# Substitutions in a nanobody against an SH3 domain-containing protein

The target was an SH3 domain-containing protein from unclassified Anaerolineae, possibly just one domain of it. All structures and effects on binding were computed with a model, and none was measured.

Target sequence: MSRTSSTPQVEITPTSTMGPELPPSPTPPELPEQDFDHGQLVTVFGTGGDGLRLRNAPDLDAAIGFLGLENEVFRVIDGPIDSDGYIWWYLVNPYEGSKSGWAVANYLRSADAP

Starting nanobody: QVQLVESGGGLVQPGGSLRLSCAASGFPISTYIMGWYRQAPGKQRELVARFVSENSTDYADSVKGRFTISGDNAKNTVYLQMNSLKPEDTAVYYCNALGGRYPPLLGDESYWGQGTQVTVSS

Modelled complex:
């Protein structure tokens, strides 16, 4: 067990479930703010580069329609909805309406001045 | 069991075309971020194209205008259409599915296929 952590794995035969050199997933940050106003701007924050999934429904098994990148700005259009243990908001990119979907609040924050 | 199986690689002359397929099982592709990566000998694996939906795709600068990623939810398959192939495109091409559930999001459920070789040579 301890022996396997010393060598970065070159994926000769990638496993379907493995990411051995990745750090354990962090505990999600304490939710910074869950009480957004409709029409408010928010930014994607804290995804670690993996992006925020915008889904067709407020649930973890819903199809992903768009991937919001770190610091990308969205307008809150609907929500909150409590589903699957998370608070979800419906977001729309203010410049491109097809960039939209339900996203968990964990990786959103108010888009106040930087 | 999540499984990704690539096919469609081969030897092709410069300027030629290939279509890669990535058949997924164990999950609907619509619920994952699907992607194609490639790795040439002695180089790091690099992103080639990413597919989330028909309206959410992304491409490496080196392949824009030549490669097209697409998905067929009914066949649970992602495709990479590669046109105007160059010797520099020679690599093993890997399908990737980036899954994650909130929380945690980061990388814990990233799945890879075994790869398919693409060789562009006269």
């Amino acid at each position: 067990m301890s022996r396997t952590s010393s060598t970065p794995q070159v994926e000769i035969t990638p496993t379907s479930t493995m990411g051995p050199e990745l750090p354990p997933s962090p505990t999600p940050p304490e939710l910074p703010e869950q009480d957004f106003d409709h029409g408010q701007l928010v930014t994607v924050f804290g995804t670690g580069g993996d992006g925020l999934r915008l889904r067709n429904a407020p649930d973890l098994d819903a199809a992903i329609g768009f991937l919001g990148l770190e610091n990308e700005v969205f307008r809150v259009i609907d929500g909150p909805i409590d589903s699957d243990g998370y608070i979800w908001w419906y977001l729309v990119n203010p410049y491109e309406g097809s960039k939209s979907g339900w996203a968990v609040a964990n990786y959103l924050r108010s888009a106040d001045a930087p | 069991q999540v499984q990704l199986v690539e096919s469609g690689g081969g030897l092709v002359q410069p300027g030629g075309s290939l279509r890669l397929s990535c058949a997924a099982s164990g999950f609907p592709i619509s619920t994952y971020i699907m992607g194609w990566y490639r790795q040439a000998p002695g180089k790091q694996r690099e992103l080639v194209a990413r597919f989330v939906s028909e309206n959410s795709t992304d491409y490496a600068d080196s392949v824009k205008g030549r490669f097209t990623i697409s998905g067929d939810n009914a066949k649970n398959t992602v495709y990479l259409q590669m046109n105007s192939l160059k010797p520099e495109d020679t690599a093993v091409y890997y399908c990737n599915a980036l899954g994650g559930r909130y929380p945690p999001l980061l990388g814990d459920e990233s799945y890879w296929g075994q790869g398919t070789q693409v060789t562009v040579s006269s």

Residues are numbered sequentially along each chain, not by an antibody scheme.

The starting design engaged the target with all three CDRs. In CDR1, S30 made a backbone-to-backbone hydrogen bond with target I64, and I33 lay against target R53 and L67. In CDR2, V52 touched target I64, F66 and L67, S53 hydrogen-bonded to the backbone of target G65, and S56 rested on target F66. In CDR3, Y102 sat among target L52, R53, Y86, V104 and Y107, while P103 met target P28 and Y86, and L106 met target P26 and D50.

## 1. G99L+L105E

This CDR3 pair was predicted to destabilize the complex. G99 had only grazed target R53, and L105 had no steady partner. The model could not place the variant reliably, so the added bulk and added charge could not be judged separately.

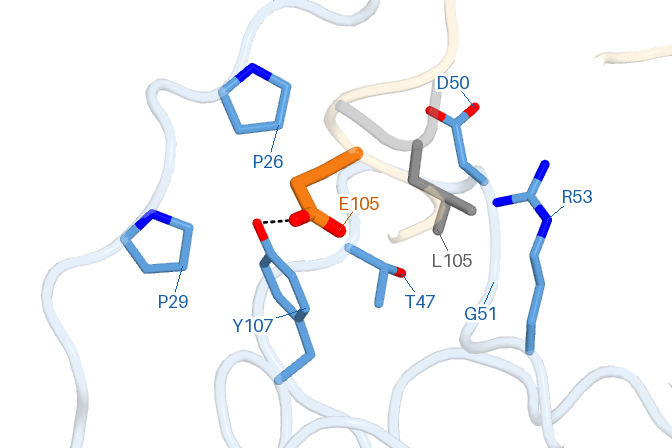
L105E near target D50, R53 and Y107, with the old side chain gray, the new one orange and target residues blue. Each close-up shows one of several predicted models, with close polar atoms joined by dashes; the discussion ignores those that don't recur across predictions.

## 2. Y102L

Y102L left predicted binding about unchanged and was not kept. The binder moved, and leucine held only a backbone hydrogen bond to target R53, giving up the tyrosine's packing and its bond to target Y86. The contacts did not explain why this cost so little.

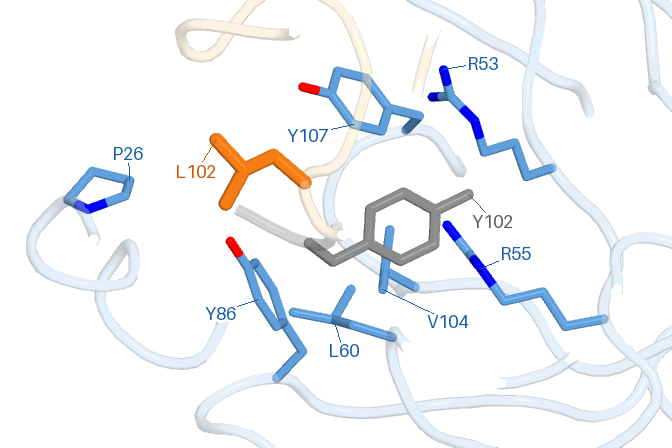
Y102L with target R53, Y86, V104 and Y107.

## 3. L98F

L98F, in CDR3, was predicted to stabilize the complex and became the running best. Leucine had merely brushed target R53, whereas phenylalanine lay against target D50, perhaps thanks to its longer reach. As the binder resettled, P104 met target Y107 and Y102 lost hold of target Y86.

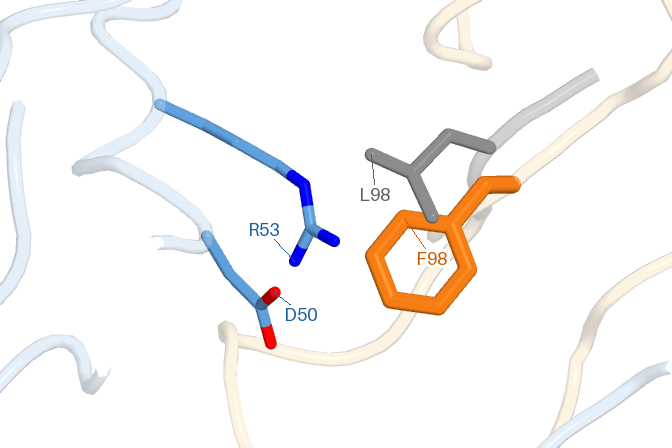
L98F beside target D50 and R53.

## 4. S56Q

By the model, S56Q was more likely to bind, and it joined L98F in the running best. In the preceding design, this CDR2 serine touched target F66 and hydrogen-bonded to the backbone of target L67. Glutamine did both and also leaned on L67, suggesting that a longer polar side chain covered the strand better. A change in position cost V52 its contact with target I64, and S53 its packing against target G65.

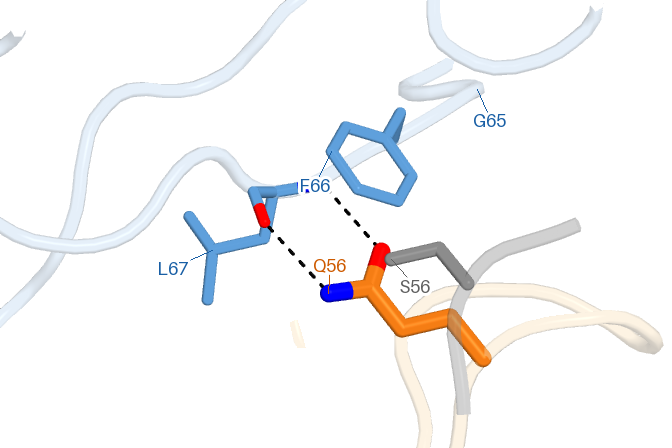
S56Q along target G65, F66 and L67.

## 5. Q56R

Q56R was predicted to destabilize the complex. Arginine kept the F66 contact and the L67 backbone bond on the target, traded packing on L67 for L69, and formed a salt bridge with E72. V52 also regained target I64. These contacts did not account for the decline, though an exposed salt bridge often barely repays the cost of shedding water.

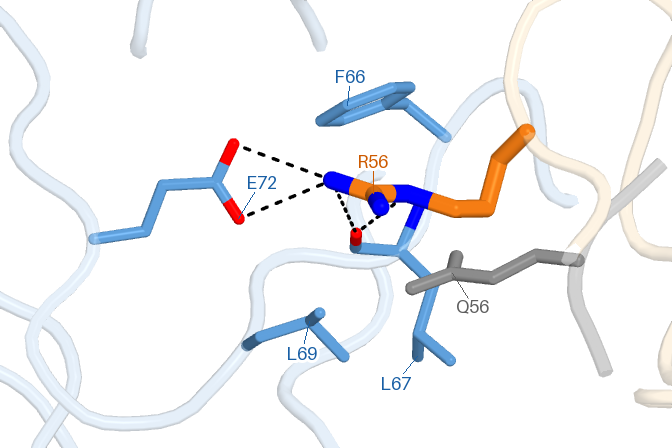
Q56R with target F66, L67, L69 and E72.

## 6. P103L

With P103L, in CDR3, the design was less likely to bind, by the model. Proline had rested on target Y107, while leucine met target Y86 and V104. R101 gained target L22, and Y102 lost target L60. Proline's rigid ring may have helped shape the loop.

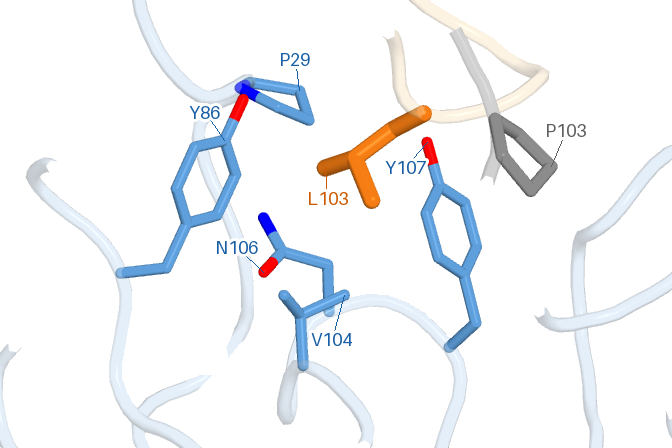
P103L among target Y86, V104 and Y107.

## 7. I33W

I33W was predicted to destabilize the complex severely. The CDR1 isoleucine had fitted against target R53 and L67, and with tryptophan the model found no dependable arrangement. The indole was probably too large for that space.

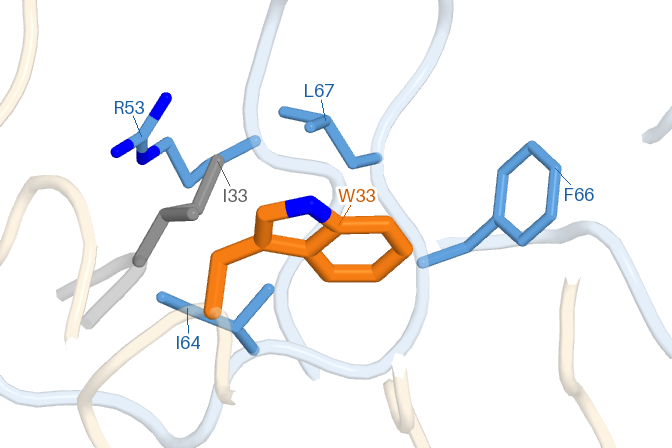
I33W with target R53, I64, F66 and L67.

## 8. Q56L

Q56L made the design much less likely to bind, by the model, and its placement became uncertain. Leucine could in principle cover target F66 and L67, but its side chain cannot hydrogen-bond to the L67 backbone. Serine, glutamine and arginine had all made that bond, so its loss was a plausible cause.

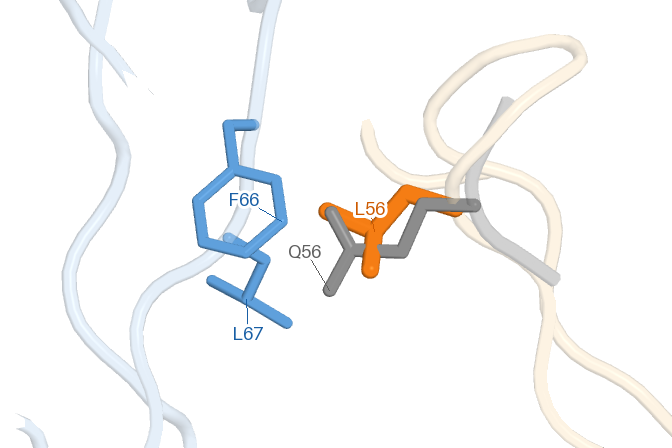
Q56L near target F66 and L67, with the variant laid onto the earlier design's pose.

## 9. I33L+R101K

Together, these substitutions were predicted to destabilize the complex. In CDR3, lysine preserved the salt bridge from R101 to target D61. In CDR1, leucine left target R53 and L67 for I64 as the binder moved. The altered packing may have mattered, but neither substitution was tested alone.

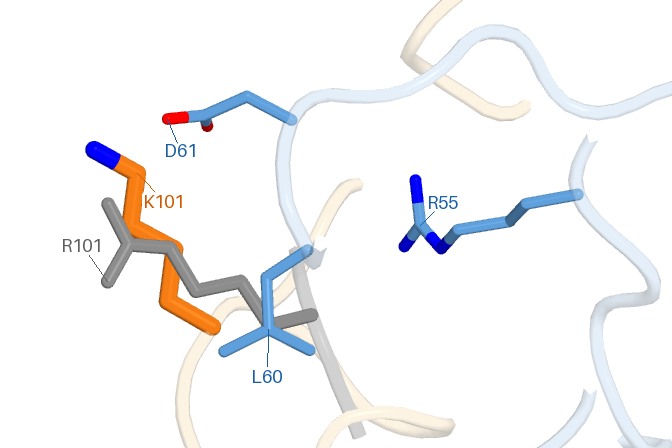
R101K with target R55, L60 and D61.

## 10. S30K+Y111H

Predicted binding fell sharply with this pair, and no reliable complex emerged. S30 had bonded to target I64 through its backbone, which lysine could also offer, and Y111 in CDR3 had no lasting target contact. The earlier contacts therefore gave no explanation.

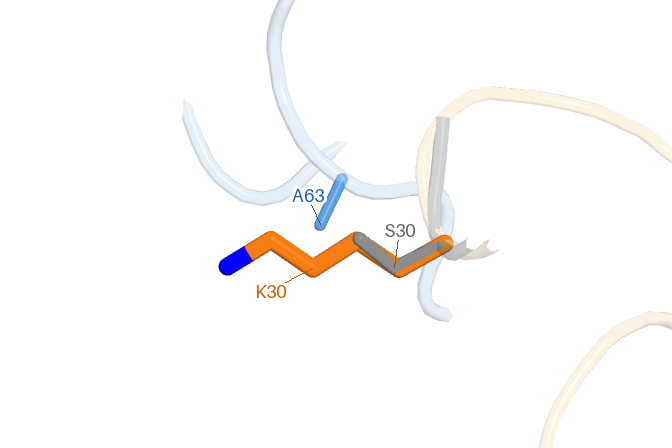
S30K near target A63, with the variant laid onto the earlier design's pose.

## 11. I33F

I33F was far less likely to bind, by the model. As with tryptophan, the isoleucine's fit against target R53 and L67 gave way to an uncertain placement. Even a single ring seemed too bulky or too flat here.

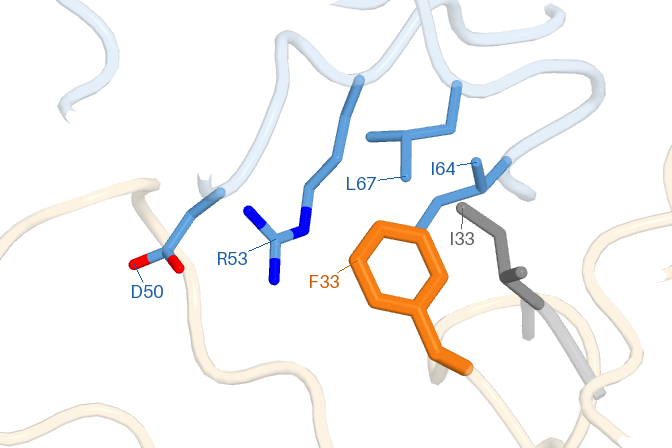
I33F with target D50, R53, I64 and L67.

## 12. R101P

R101P was predicted to destabilize the complex. The salt bridge to target D61 disappeared, and proline touched target L60, which Y102 in turn released. Both the lost charge and the constrained backbone could have contributed.

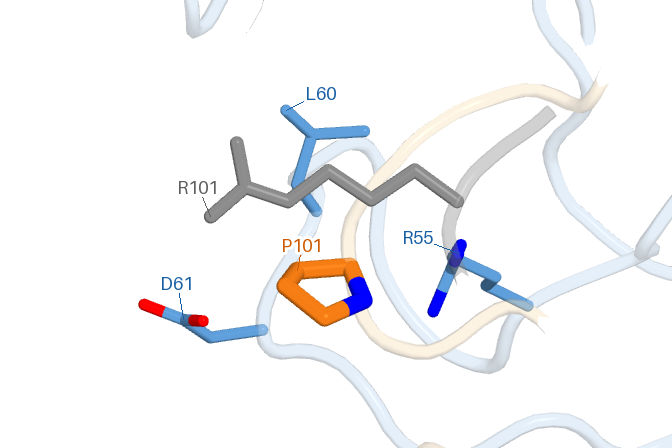
R101P near target R55, L60 and D61, with the old binder laid onto the new pose.

## 13. R101Y

Tyrosine at 101 also lowered the modelled likelihood of binding. In the repositioned binder it only skimmed target D50, R53 and Y107, apparently a poor return for the salt bridge to D61.

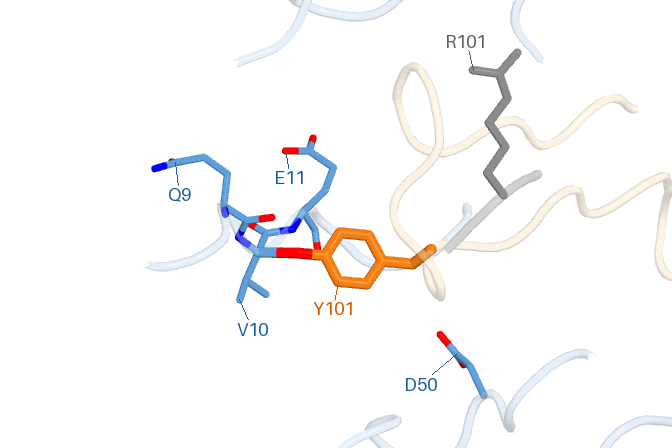
R101Y with target Q9, V10, E11 and D50, with the old binder laid onto the new pose.

## 14. T31L+I33Y

This CDR1 pair was predicted to destabilize the complex greatly, and the model could not settle on a placement. T31 had lightly touched target R55 and the stretch from D61 to I64, while I33 had lain against R53 and L67. The result matched the other aromatics at 33, but the share due to T31L remained unknown.

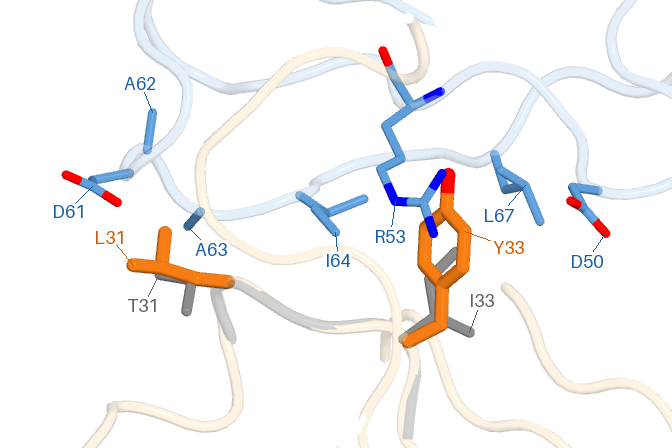
T31L+I33Y near target R53, D61, I64 and L67, with the variant laid onto the earlier design's pose.

## 15. R101F

By the model, R101F was less likely to bind. Phenylalanine found target L60 and V104, and Y102 exchanged target L60 for Y107. The new hydrophobic contacts seemingly did not make up for the arginine and its bridge to target D61.

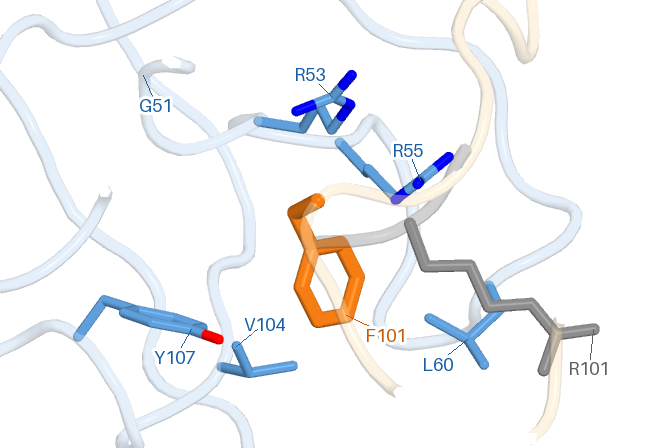
R101F with target R55, L60, V104 and Y107, with the old binder laid onto the new pose.

## 16. S53N+F98N

This pair was predicted to stabilize the complex greatly and became the running best, with Q56 retained. In CDR2, S53 had hydrogen-bonded to the backbone of target G65, and asparagine reached that of I64 as well. In CDR3, N98 gave up the phenylalanine's contact with target D50, kept its backbone bond to target R53, and added a side-chain bond to that residue. Amides both donate and accept hydrogen bonds, which plausibly suited these polar sites. The binder also moved, and neither substitution could be credited alone.

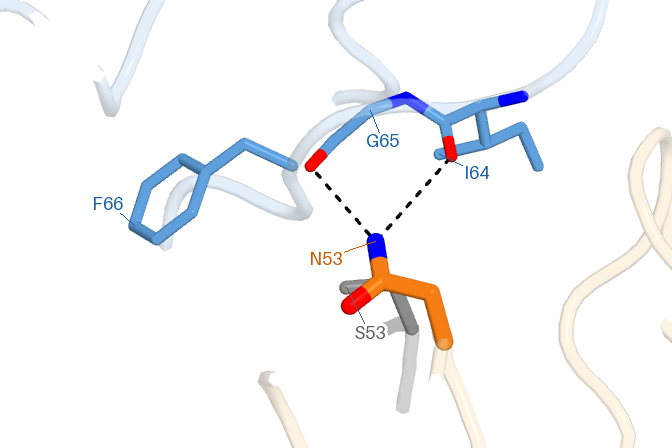
S53N beside target I64, G65 and F66.

## 17. T31A

T31A made little difference to predicted stability and was not carried forward. Alanine kept the backbone bond to target R55 and the contact with D61, but lost A62. Elsewhere, S30 met target A63, V52 replaced I33 against target I64, and R101 formed a salt bridge with target D50. The threonine side chain appeared dispensable.

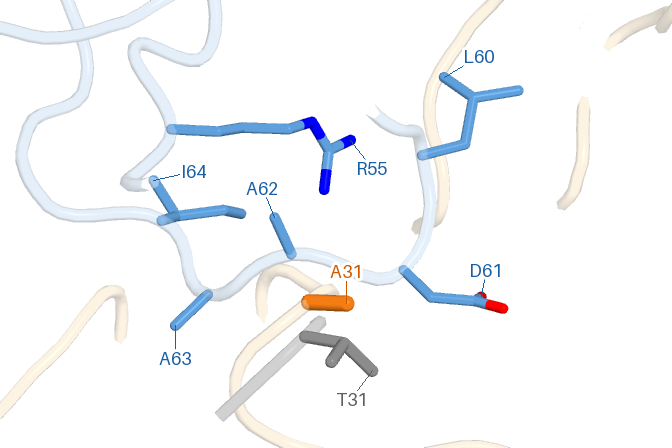
T31A with target R55, D61 and A62.

## 18. V52I+Y102L

This variant was less likely to bind, by the model. Valine at 52 had touched target F66 and L67, but isoleucine kept only L67. Leucine at 102 stayed against target Y86 and V104 and swapped L60 for Y107, losing the tyrosine's hydrogen bonds to R55 and Y86. I33 also lost target I64, and G99 its backbone bond to target R53. Y102L had been neutral alone, but in a different design, so the cause remained open.

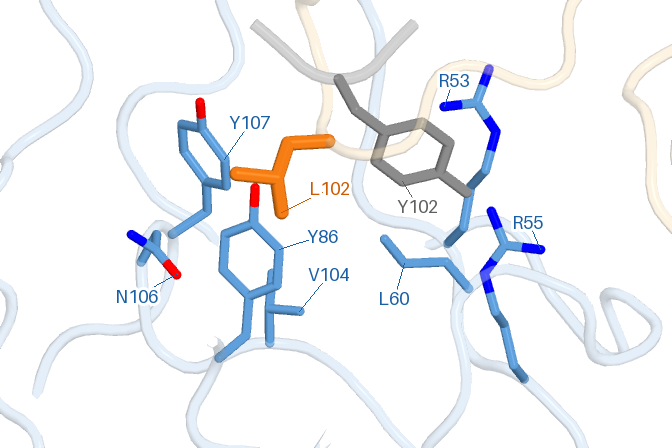
Y102L among target R55, L60, Y86, V104 and Y107.

## 19. R101F

Applied to the running best with N53 and N98, R101F was again predicted to destabilize the complex. Here arginine had made a backbone hydrogen bond to target Y107, with no steady salt bridge. Phenylalanine instead lay against target T47 and D50, and P103 took over packing against target Y86 from Y102. The D61 bridge thus could not fully explain the preference for arginine, which may also have helped position the loop.

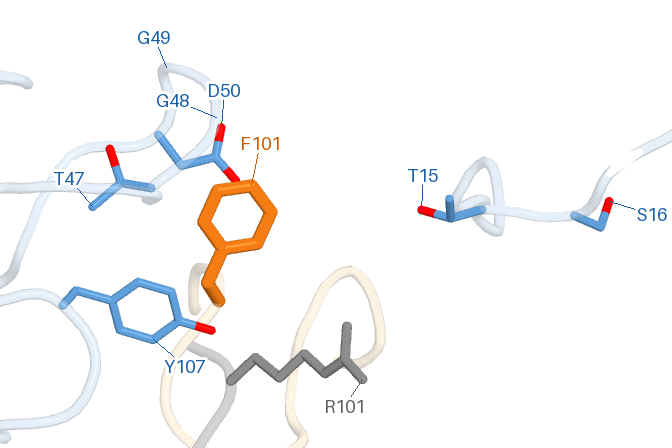
R101F with target T47, D50 and Y107.

## The final design and what the target favors

The best design overall was the variant from trial 16, carrying S53N+S56Q+L98N relative to the start. It was predicted to be far more likely to bind than the starting nanobody, and its interface was modelled with confidence.

Final sequence: QVQLVESGGGLVQPGGSLRLSCAASGFPISTYIMGWYRQAPGKQRELVARFVNENQTDYADSVKGRFTISGDNAKNTVYLQMNSLKPEDTAVYYCNANGGRYPPLLGDESYWGQGTQVTVSS

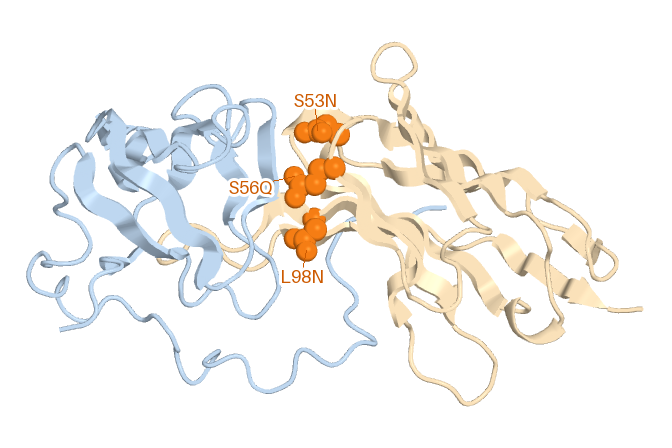
The final complex, with the target pale blue, the binder pale orange and the side chains that differ from the start as orange spheres.

The predictions favored hydrogen bonds to the target's backbone from I64 to L67, supplied by binder S30, N53 and Q56. Position 56 did best with a neutral amide, and asparagines at 53 and 98 were favored as a pair, the latter bonding to target R53. Compact, branched I33 and V52 covered the neighboring surface around target L67, while position 31 accepted threonine or alanine.

In CDR3, the model preferred arginine at 101 and proline at 103, both next to target Y107. Y102 bonded to target R55 and lay against L60, Y86 and V104, although leucine was tolerated there in the starting design. Binder L105 and L106 completed the contact around target Y86.

The predictions argued most strongly against aromatics at 33 and leucine at 56, and also against arginine at 56, leucine at 103, and proline or aromatics at 101. A new salt bridge or hydrophobic contact was not in itself enough to improve predicted binding.